# Nanobody contacts with Arabidopsis RIBF1

A loop tryptophan, the only tryptophan at the site, marked the surface where a nanobody was modelled against chloroplastic FAD synthetase 1 (RIBF1) of Arabidopsis thaliana. Nothing was measured experimentally; all structures and binding effects were computational predictions.

Target sequence: AEGLSPVAGGIVALGKFDALHIGHRELAIQAARIGTPYLLSFVGLAEVLGWKPRAPIVAKCDRKRVLSSWASYCGNIAPVEFEIEFASVRHLNPQQFVEKLSRELRVCGVVAGENYRFGYRASGDASELVRLCKDFGISAYIINSVMDKNQVSVNTEEEDSKSKERGQVSSTRVRHALAAGDVRYVTELLGRPHRVISRTRTQDLTSKRGRISLQTSSLLNLPPGNGVYKACSLIVGDKHPISCKVIVDTSNLYIETEEERFHNSDESQEFQLLGIEFG

Starting nanobody sequence: ELQLVESGGGLVQAGGSLTVSCAASGFTFSDYAMGWSRQAPGKERELVAAITSGGSTYYADTVKGRFTISRDNAKNTLYLQMNSLKPEDTAMYYCAAKPTYWGFDLSDDFDYWGQGTQVTVSG

Modelled complex:
């Protein structure tokens, strides 16, 4: 049937959802107020554009957990990601893209930020999106940027009336805060603690002298900058988080905890996913 | 390897004009959105202006009407024309690039920066 698209009848949030930060969450919240919320993402960009991929802010395997945590903000409906191969849309002009949304994907509406750009060479902007969506019979909702409030937190107790606009919450701010090791600020920007995922050999999960050592090359997403992080949690499978201290350096990440055993008994898997929450 | 080299900075009196430019190499320029960020001493980096390969622009409120961003895709060069300069515009100005793809926020997520060029506005 013509309506077999996974997003048919839904409200798609349009954007780059690399960080899943509170600005991205706002797009999902607004989509959920209108209908069934989806995030529309593009994959394969590095191959098409000839660049080297960079470390993601959120590990791909961790994205569903983050989106599920948004259910309480989204009327108990966690938004679902729908991926489009960028090669298949790269050369579409703005009108052709909106036509694809309407006629091929059969969406009912879209939600986008005010600085959204789309179409070949990013020639389309938010006002053109609204105009084109009207032409193709789908609703379009433009959402104001979520503003960064952490710029005033240093003096929050004494300067609560300081309502200065510091700029929008952005993936760039998240990356800078991570590089600086400011995990509290990262938590504010993301609306959650930053979680780093490691694909770790099961044999490496055995604590030696109270320390687990991981190579940074085993990390699936961007760690915070070099430093010592005392208020961290180690997540192994479905177990309760284990309090730990984490030391990050250029080549290694060290986890220190009072617990001696960290892996499931009798698991014969060569690798396990290990979660490390900062803050 | 992607390289962004800024030039044209200098000292200028308040009310004056200055053009900074950025030579880009090591990538297909027409596949990238380009921008200018600035950082004054003790301040956070601020995106000042951005332009897509298709010509769509963004300007921070603090510079609207005074600054004009433009690009020459044939020369792989980005420009920022700054008019009516104020002492508050004093900053290191950085050329920035992000890959152009669908569904991005032009004011966000620049991945690459040059070394910067200093603009100092006196008076």
């Amino acid at each position: 049937a013509e309506g077999l698209s996974p997003v048919a009848g839904g409200i798609v949030a349009l954007g780059k959802f690399d960080a899943l930060h509170i600005g991205h969450r706002e797009l999902a919240i607004q989509a959920a107020r209108i209908g069934t919320p989806y995030l529309l993402s593009f994959v394969g960009l590095a191959e098409v554009l000839g660049w080297k991929p960079r470390a993601p802010i959120v590990a791909k395997c961790d994205r569903k957990r983050v989106l599920s945590s948004w259910a309480s903000y989204c009327g108990n409906i966690a938004p679902v990601e729908f991926e489009i191969e960028f090669a298949s849309v790269r050369h579409l002009n703005p009108q052709q893209f909106v036509e694809k949304l309407s006629r091929e994907l059969r969406v009912c509406g879209v939600v986008a930020g005010e600085n959204y750009r789309f179409g070949y060479r990013a020639s389309g902007d938010a006002s053109e999106l609204v105009r084109l969506c009207k032409d193709f019979g789908i609703s379009a909702y433009i959402i104001n940027s979520v503003m960064d409030k952490n710029q005033v937190s240093v003096n929050t107790e004494e300067e609560d009336s300081k309502s200065k606009e510091r700029g929008q919450v952005s993936s760039t701010r998240v990356r800078h805060a991570l590089a600086a090791g400011d995990v509290r600020y990262v938590t504010e920007l993301l609306g959650r603690p930053h979680r780093v995922i490691s694909r770790t050999r099961t044999q490496d999960l055995t604590s030696k002298r109270g320390r687990i050592s991981l190579q940074t090359s085993s990390l699936l997403n961007l760690p915070p900058g070099n430093g010592v992080y005392k208020a961290c949690s180690l997540i192994v499978g479905d177990k309760h988080p284990i309090s730990c201290k984490v030391i990050v350096d250029t080549s290694n990440l060290y986890i220190e905890t009072e617990e001696e055993r960290f892996h499931n008994s009798d698991e014969s898997q060569e690798f396990q996913l290990l979660g490390i929450e900062f803050g | 390897e992607l390289q962004l080299v800024e030039s044209g900075g200098g000292l200028v009196q308040a009310g004056g004009s200055l053009t900074v430019s950025c030579a880009a190499s090591g990538f297909t320029f027409s596949d990238y959105a380009m921008g200018w960020s600035r950082q004054a001493p003790g301040k956070e980096r601020e995106l000042v202006a951005a332009i897509t390969s298709g010509g769509s622009t963004y300007y921070a409120d603090t510079v609207k009407g005074r600054f004009t961003i433009s690009r020459d895709n044939a020369k792989n060069t980005l420009y920022l024309q700054m008019n009516s300069l104020k002492p508050e515009d004093t900053a290191m100005y950085y050329c920035a690039a992000k890959p152009t793809y669908w569904g991005f926020d032009l004011s966000d997520d620049f991945d690459y920066w040059g070394q910067g060029t200093q603009v100092t506005v006196s008076g």

Residues were numbered sequentially along each chain, without an antibody numbering scheme. Initially, that tryptophan, target W51, lay against P99 of the binder's CDR3 loop. Binder W102 occupied a pocket lined by target F42, F86, V89 and F97, and the backbone following it paired with target N115 and R117. Each variant was compared with its parent, the best design at that point.

## CDR3 and the neighbouring CDR1 edge

T100S+D108E, placed in the starting design, seemed inconsequential for predicted binding and was not retained. In CDR3, S100 gave up threonine's packing against target R121 and only grazed target W51. The longer E108 still rested on target S170 but lost aspartate's hydrogen bonds to that residue and the backbone of target S171 and T172, suggesting that these bonds were dispensable.

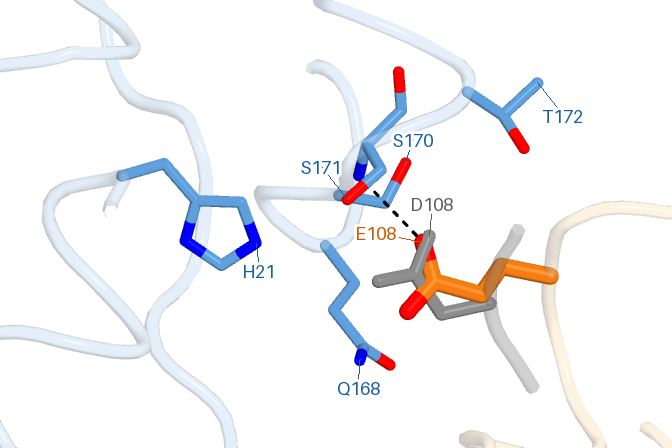
D108E is shown near target S170, S171 and T172, with the old side chain gray, the new one orange and target residues blue. These views use one predicted model apiece and draw its polar contacts as dashes; the text counts only contacts that most of the models share.

Under F104L, the predicted interface became neither stronger nor weaker, and the parent was kept. Leucine preserved this CDR3 position's backbone hydrogen bond with target R117 but lacked the ring's packing on target R117 and A122. The ring apparently mattered little, although new contacts elsewhere may have compensated.

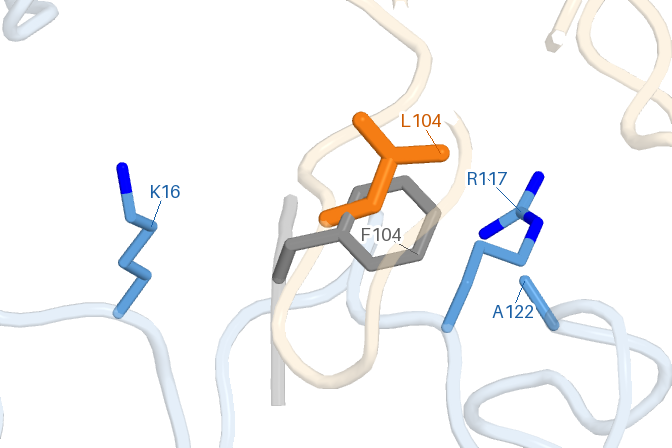
F104L is shown with target K16, R117 and A122.

In the S30D+L106I variant, predicted binding was far stronger than in the parent, and both mutations were carried forward. In CDR1, S30 had scarcely reached target R121, whereas the negatively charged D30 formed a salt bridge with it. In CDR3, the β-branched I106 kept leucine's backbone bond to target N115 and packing on target R117, and added packing on N115. Charge pairing was a plausible source of the gain, but neither mutation was tested alone.

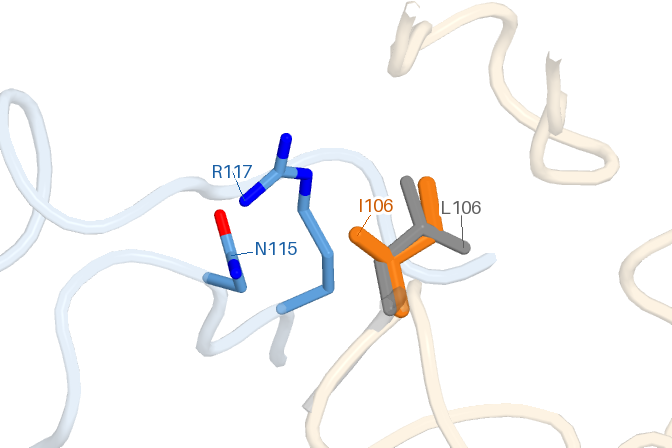
L106I is shown with target N115 and R117.

## The aromatic pocket and its flanks

With Y32S+S53Y+Y101F+W102Y applied, predicted binding was maintained, and the parent stayed. Y102 occupied the pocket much as tryptophan had, its hydrogen bond moving from the backbone of target R90 to that of L92. Binder F101 exchanged target F86 and R90 for Y120, R121 and A122, while S32 in CDR1 gained contact with target W51. In CDR2, Y53 lost serine's bond to the target R121 backbone, and its neighbours also lost hydrogen bonds. Gains and losses may have cancelled.

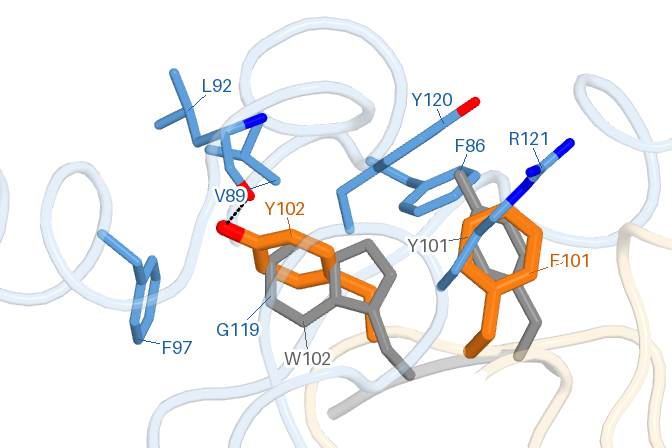
W102Y and Y101F are shown with target F86, V89, L92, F97 and Y120.

Y32L+F104Y+D105L appeared highly unfavorable to predicted binding and was discarded. Binder L32 gained packing on target W51. Y104 left target R117 and A122 to hydrogen-bond with the backbone of target L14 and G113, and L105 traded aspartate's bond to target Q168 for a backbone bond with target N115. Binder T52 and T57 lost hydrogen bonds too, suggesting that the rearranged CDR3 disturbed the pairing of both loops with the target.

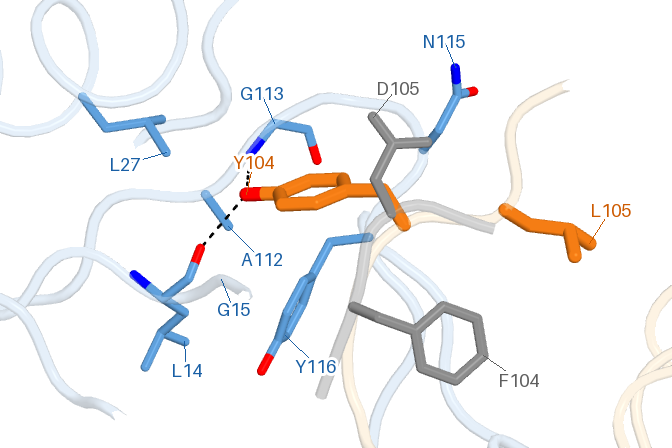
F104Y and D105L are shown with target L14, G15, G113, N115 and Y116.

Under D31Y+T100N+I106L+D108E, the modelled interface became stronger, and this variant became the parent. In CDR1, D31 had only brushed target R90; Y31 hydrogen-bonded to it and packed against target L49 and W51, a mixed surface suited to a ring bearing a hydroxyl. N100 gained a bond to target K16, where threonine had made little target contact. L106 lost packing on target N115, and E108 again lost the hydrogen bonds around target S170. The new contacts pointed to binder positions 31 and 100, without isolating either.

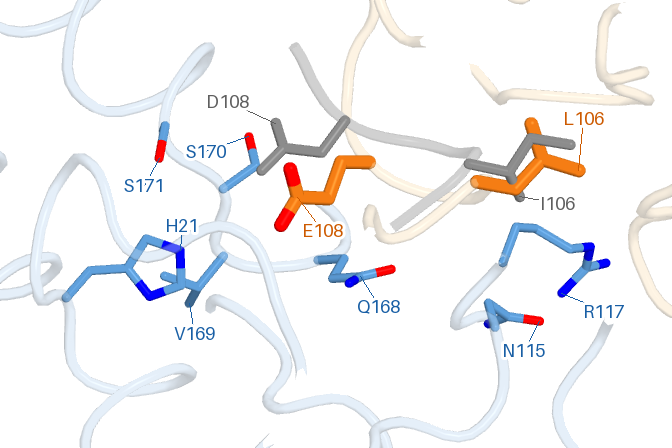
D108E and I106L are shown with target N115, R117, S170 and S171.

In the Y32W+W102H+E108T variant, computed binding was about as strong as in the parent, which was retained. The smaller H102 kept contact with the pocket's phenylalanines, lost target V89 and Y120, and hydrogen-bonded to the target G119 backbone. W32 made less contact with target W51 than tyrosine had, while T108 reached target Q168 as well as S170. The pocket thus seemed to accept different aromatic rings.

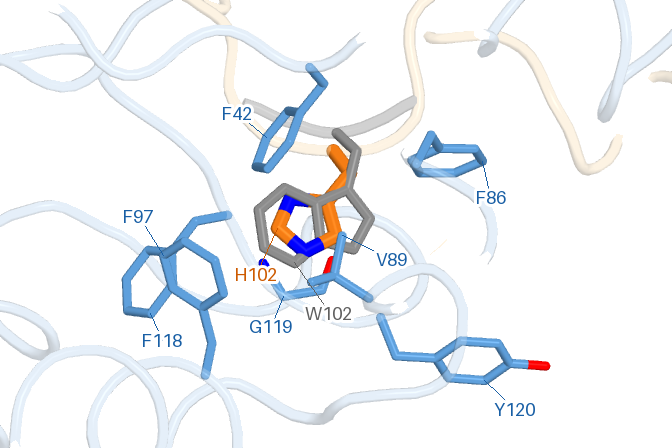
W102H is shown with target F42, F86, V89, F97 and G119.

## The CDR3 base and its surroundings

With G35S+N100D+S107T applied, predicted binding was greatly reduced, and the variant was dropped. D100 lost asparagine's bond to target K16 despite their opposite charges. T107 in CDR3 still lay against target N115 but lost serine's bonds to it and to target Q168. The binder shifted, breaking the salt bridge from D30 and the packing of Y31 on target L49 and W51. Position 35 in CDR1 had no persistent target contact before or after.

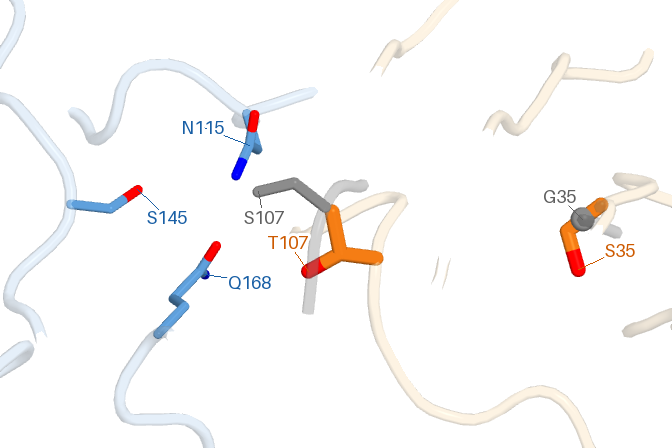
S107T and G35S are shown with target N115, S145 and Q168.

G35S+N100L, placed in the parent, seemed very unfavorable to predicted binding and was not kept. Leucine's nonpolar side chain could not replace the hydrogen bond to target K16 and only skimmed target W51 and A122. Binder S35 again stayed clear of the target, so the contacts did not readily explain so large a decline.

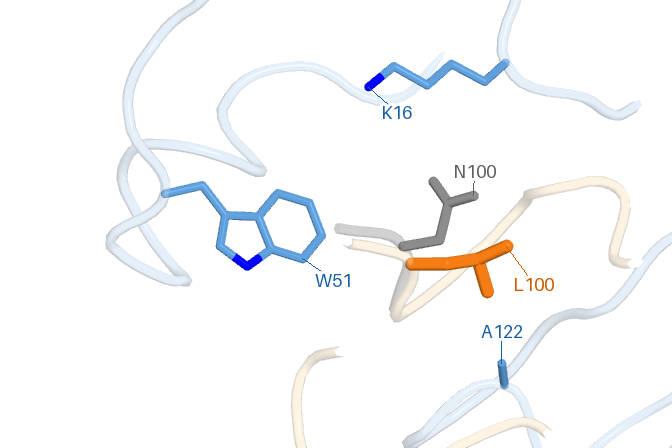
N100L is shown with target K16, W51 and A122.

Under G35S+K98Y+N100S, the predicted interface became weaker, and the parent stood. S100 lost the bond to target K16, while Y98 in CDR3 gained one in place of lysine's bond to target T172. Every variant containing G35S had fared worse. A side chain there may have disturbed the binder's own packing beneath its loops, although position 100 had always changed as well.

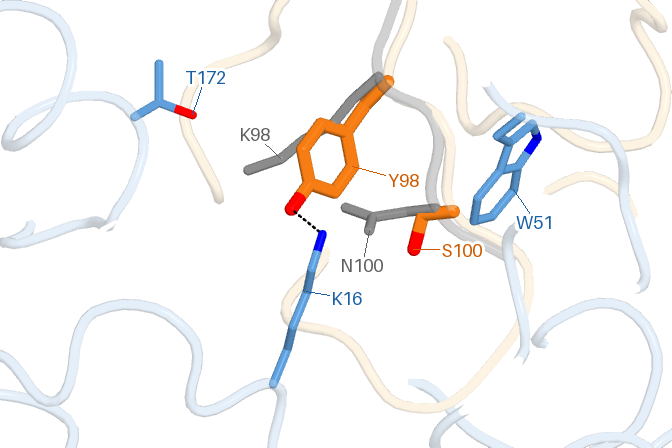
N100S and K98Y are shown with target K16, W51 and T172.

In the T62S+N100S+L106I+E108Q variant, predicted binding was slightly stronger than in the parent, and all four mutations were carried forward. I106 restored packing on target N115, Q108 lay against target S170 as glutamate had, and framework position 62 remained outside the interface. The restored packing may have helped, though binder D109 and D111 lost polar contacts. S100 again lacked the bond to target K16, implying that this bond was not essential and adding to the suspicion of G35S.

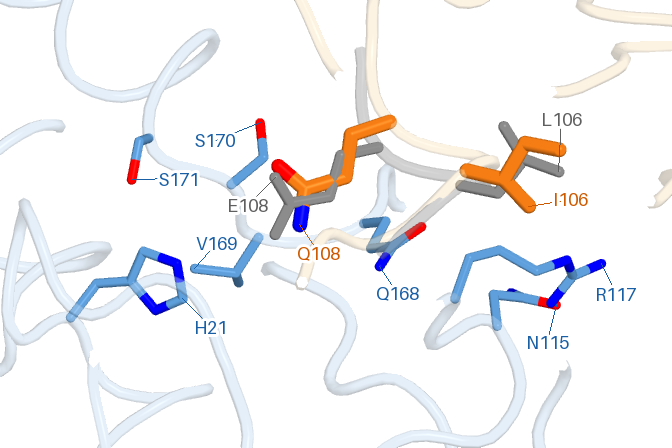
E108Q and L106I are shown with target N115, R117, Q168 and S170.

With S100I applied, predicted binding was reduced, so serine stayed. Serine had lightly touched target W51, whereas isoleucine packed against target A122. Meanwhile binder Y31 and Y32 lost their packing on target W51, and T52 its packing on target R117. The bulkier, nonpolar side chain probably gained its contact at the expense of neighbouring loops.

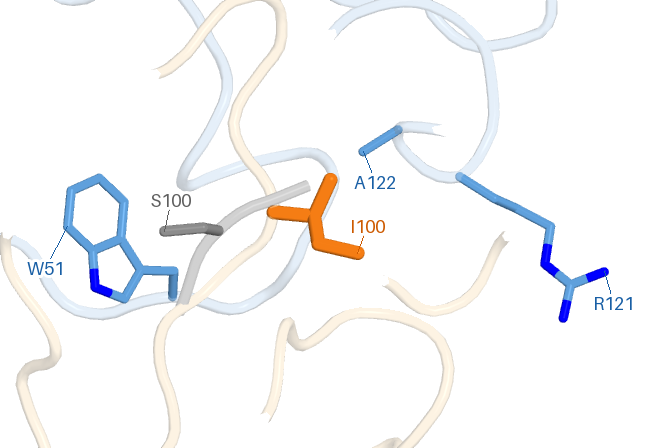
S100I is shown with target W51, R121 and A122.

## CDR2 and the polar end of CDR3

T52Y+Q108H+D111Y appeared strongly unfavorable to predicted binding and was set aside. In CDR2, Y52 lost threonine's hydrogen bonds to the backbone of target R121 and A122. H108 added bonds to target Q168, T172 and R173, and Y111 replaced a salt bridge to target R54 with hydrogen bonds to target K16 and R54 and packing on W51. The binder shifted, and its Y31 and Y32 left target W51. The added contacts apparently could not offset the disrupted arrangement.

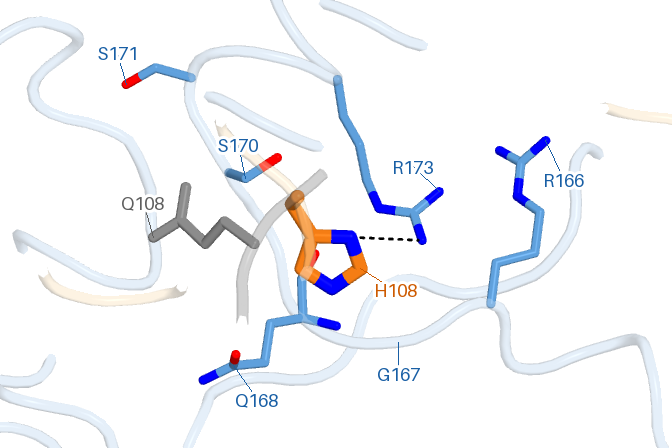
Q108H is shown with target G167, Q168, S170 and R173.

Under K98R+Q108E, the computed interface became neither stronger nor weaker, and neither mutation was adopted. R98 just reached target T172, where lysine had made no lasting contact. E108 rested on target S170 like glutamine, suggesting little preference for charge there.

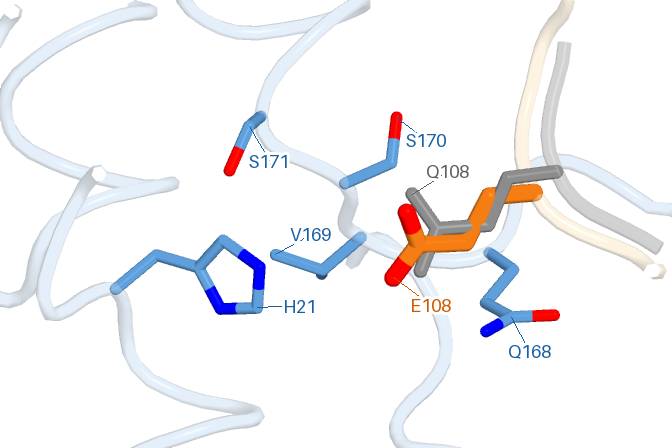
Q108E is shown with target H21, Q168, S170 and S171.

## The whole interface

The best design carried S30D+D31Y+T62S+T100S+L106I+D108Q. It was predicted to bind far better than the starting nanobody, and its interface was modelled with confidence.

Final sequence: ELQLVESGGGLVQAGGSLTVSCAASGFTFDYYAMGWSRQAPGKERELVAAITSGGSTYYADSVKGRFTISRDNAKNTLYLQMNSLKPEDTAMYYCAAKPSYWGFDISQDFDYWGQGTQVTVSG

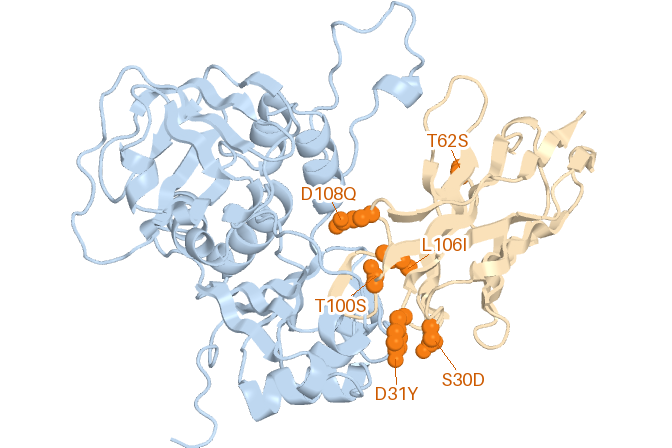
The final complex is shown with the target pale blue, the binder pale orange and side chains that differ from the start as orange spheres.

The predictions favored an acidic residue at binder position 30 facing target R121, tyrosine at 31 against target L49, W51 and R90, and isoleucine at 106 against target N115 and R117, although each arrived with other mutations. These surrounded a preserved core: an aromatic ring at binder 102 in the phenylalanine pocket, CDR3 backbone pairing with target N115 and R117, small hydrogen-bonding residues at binder 52 and 107, and a salt bridge from binder D111 to target R54. Binder position 100 suited small, neutral polar side chains, while 104 tolerated leucine and 108 several polar residues.

The predictions disfavored bulky nonpolar residues at binder 100. With less certainty about individual causes, they also argued against replacing binder G35, and against combinations placing tyrosine at 52, 104 or 111, which made new contacts while breaking established hydrogen bonds to the target's backbone.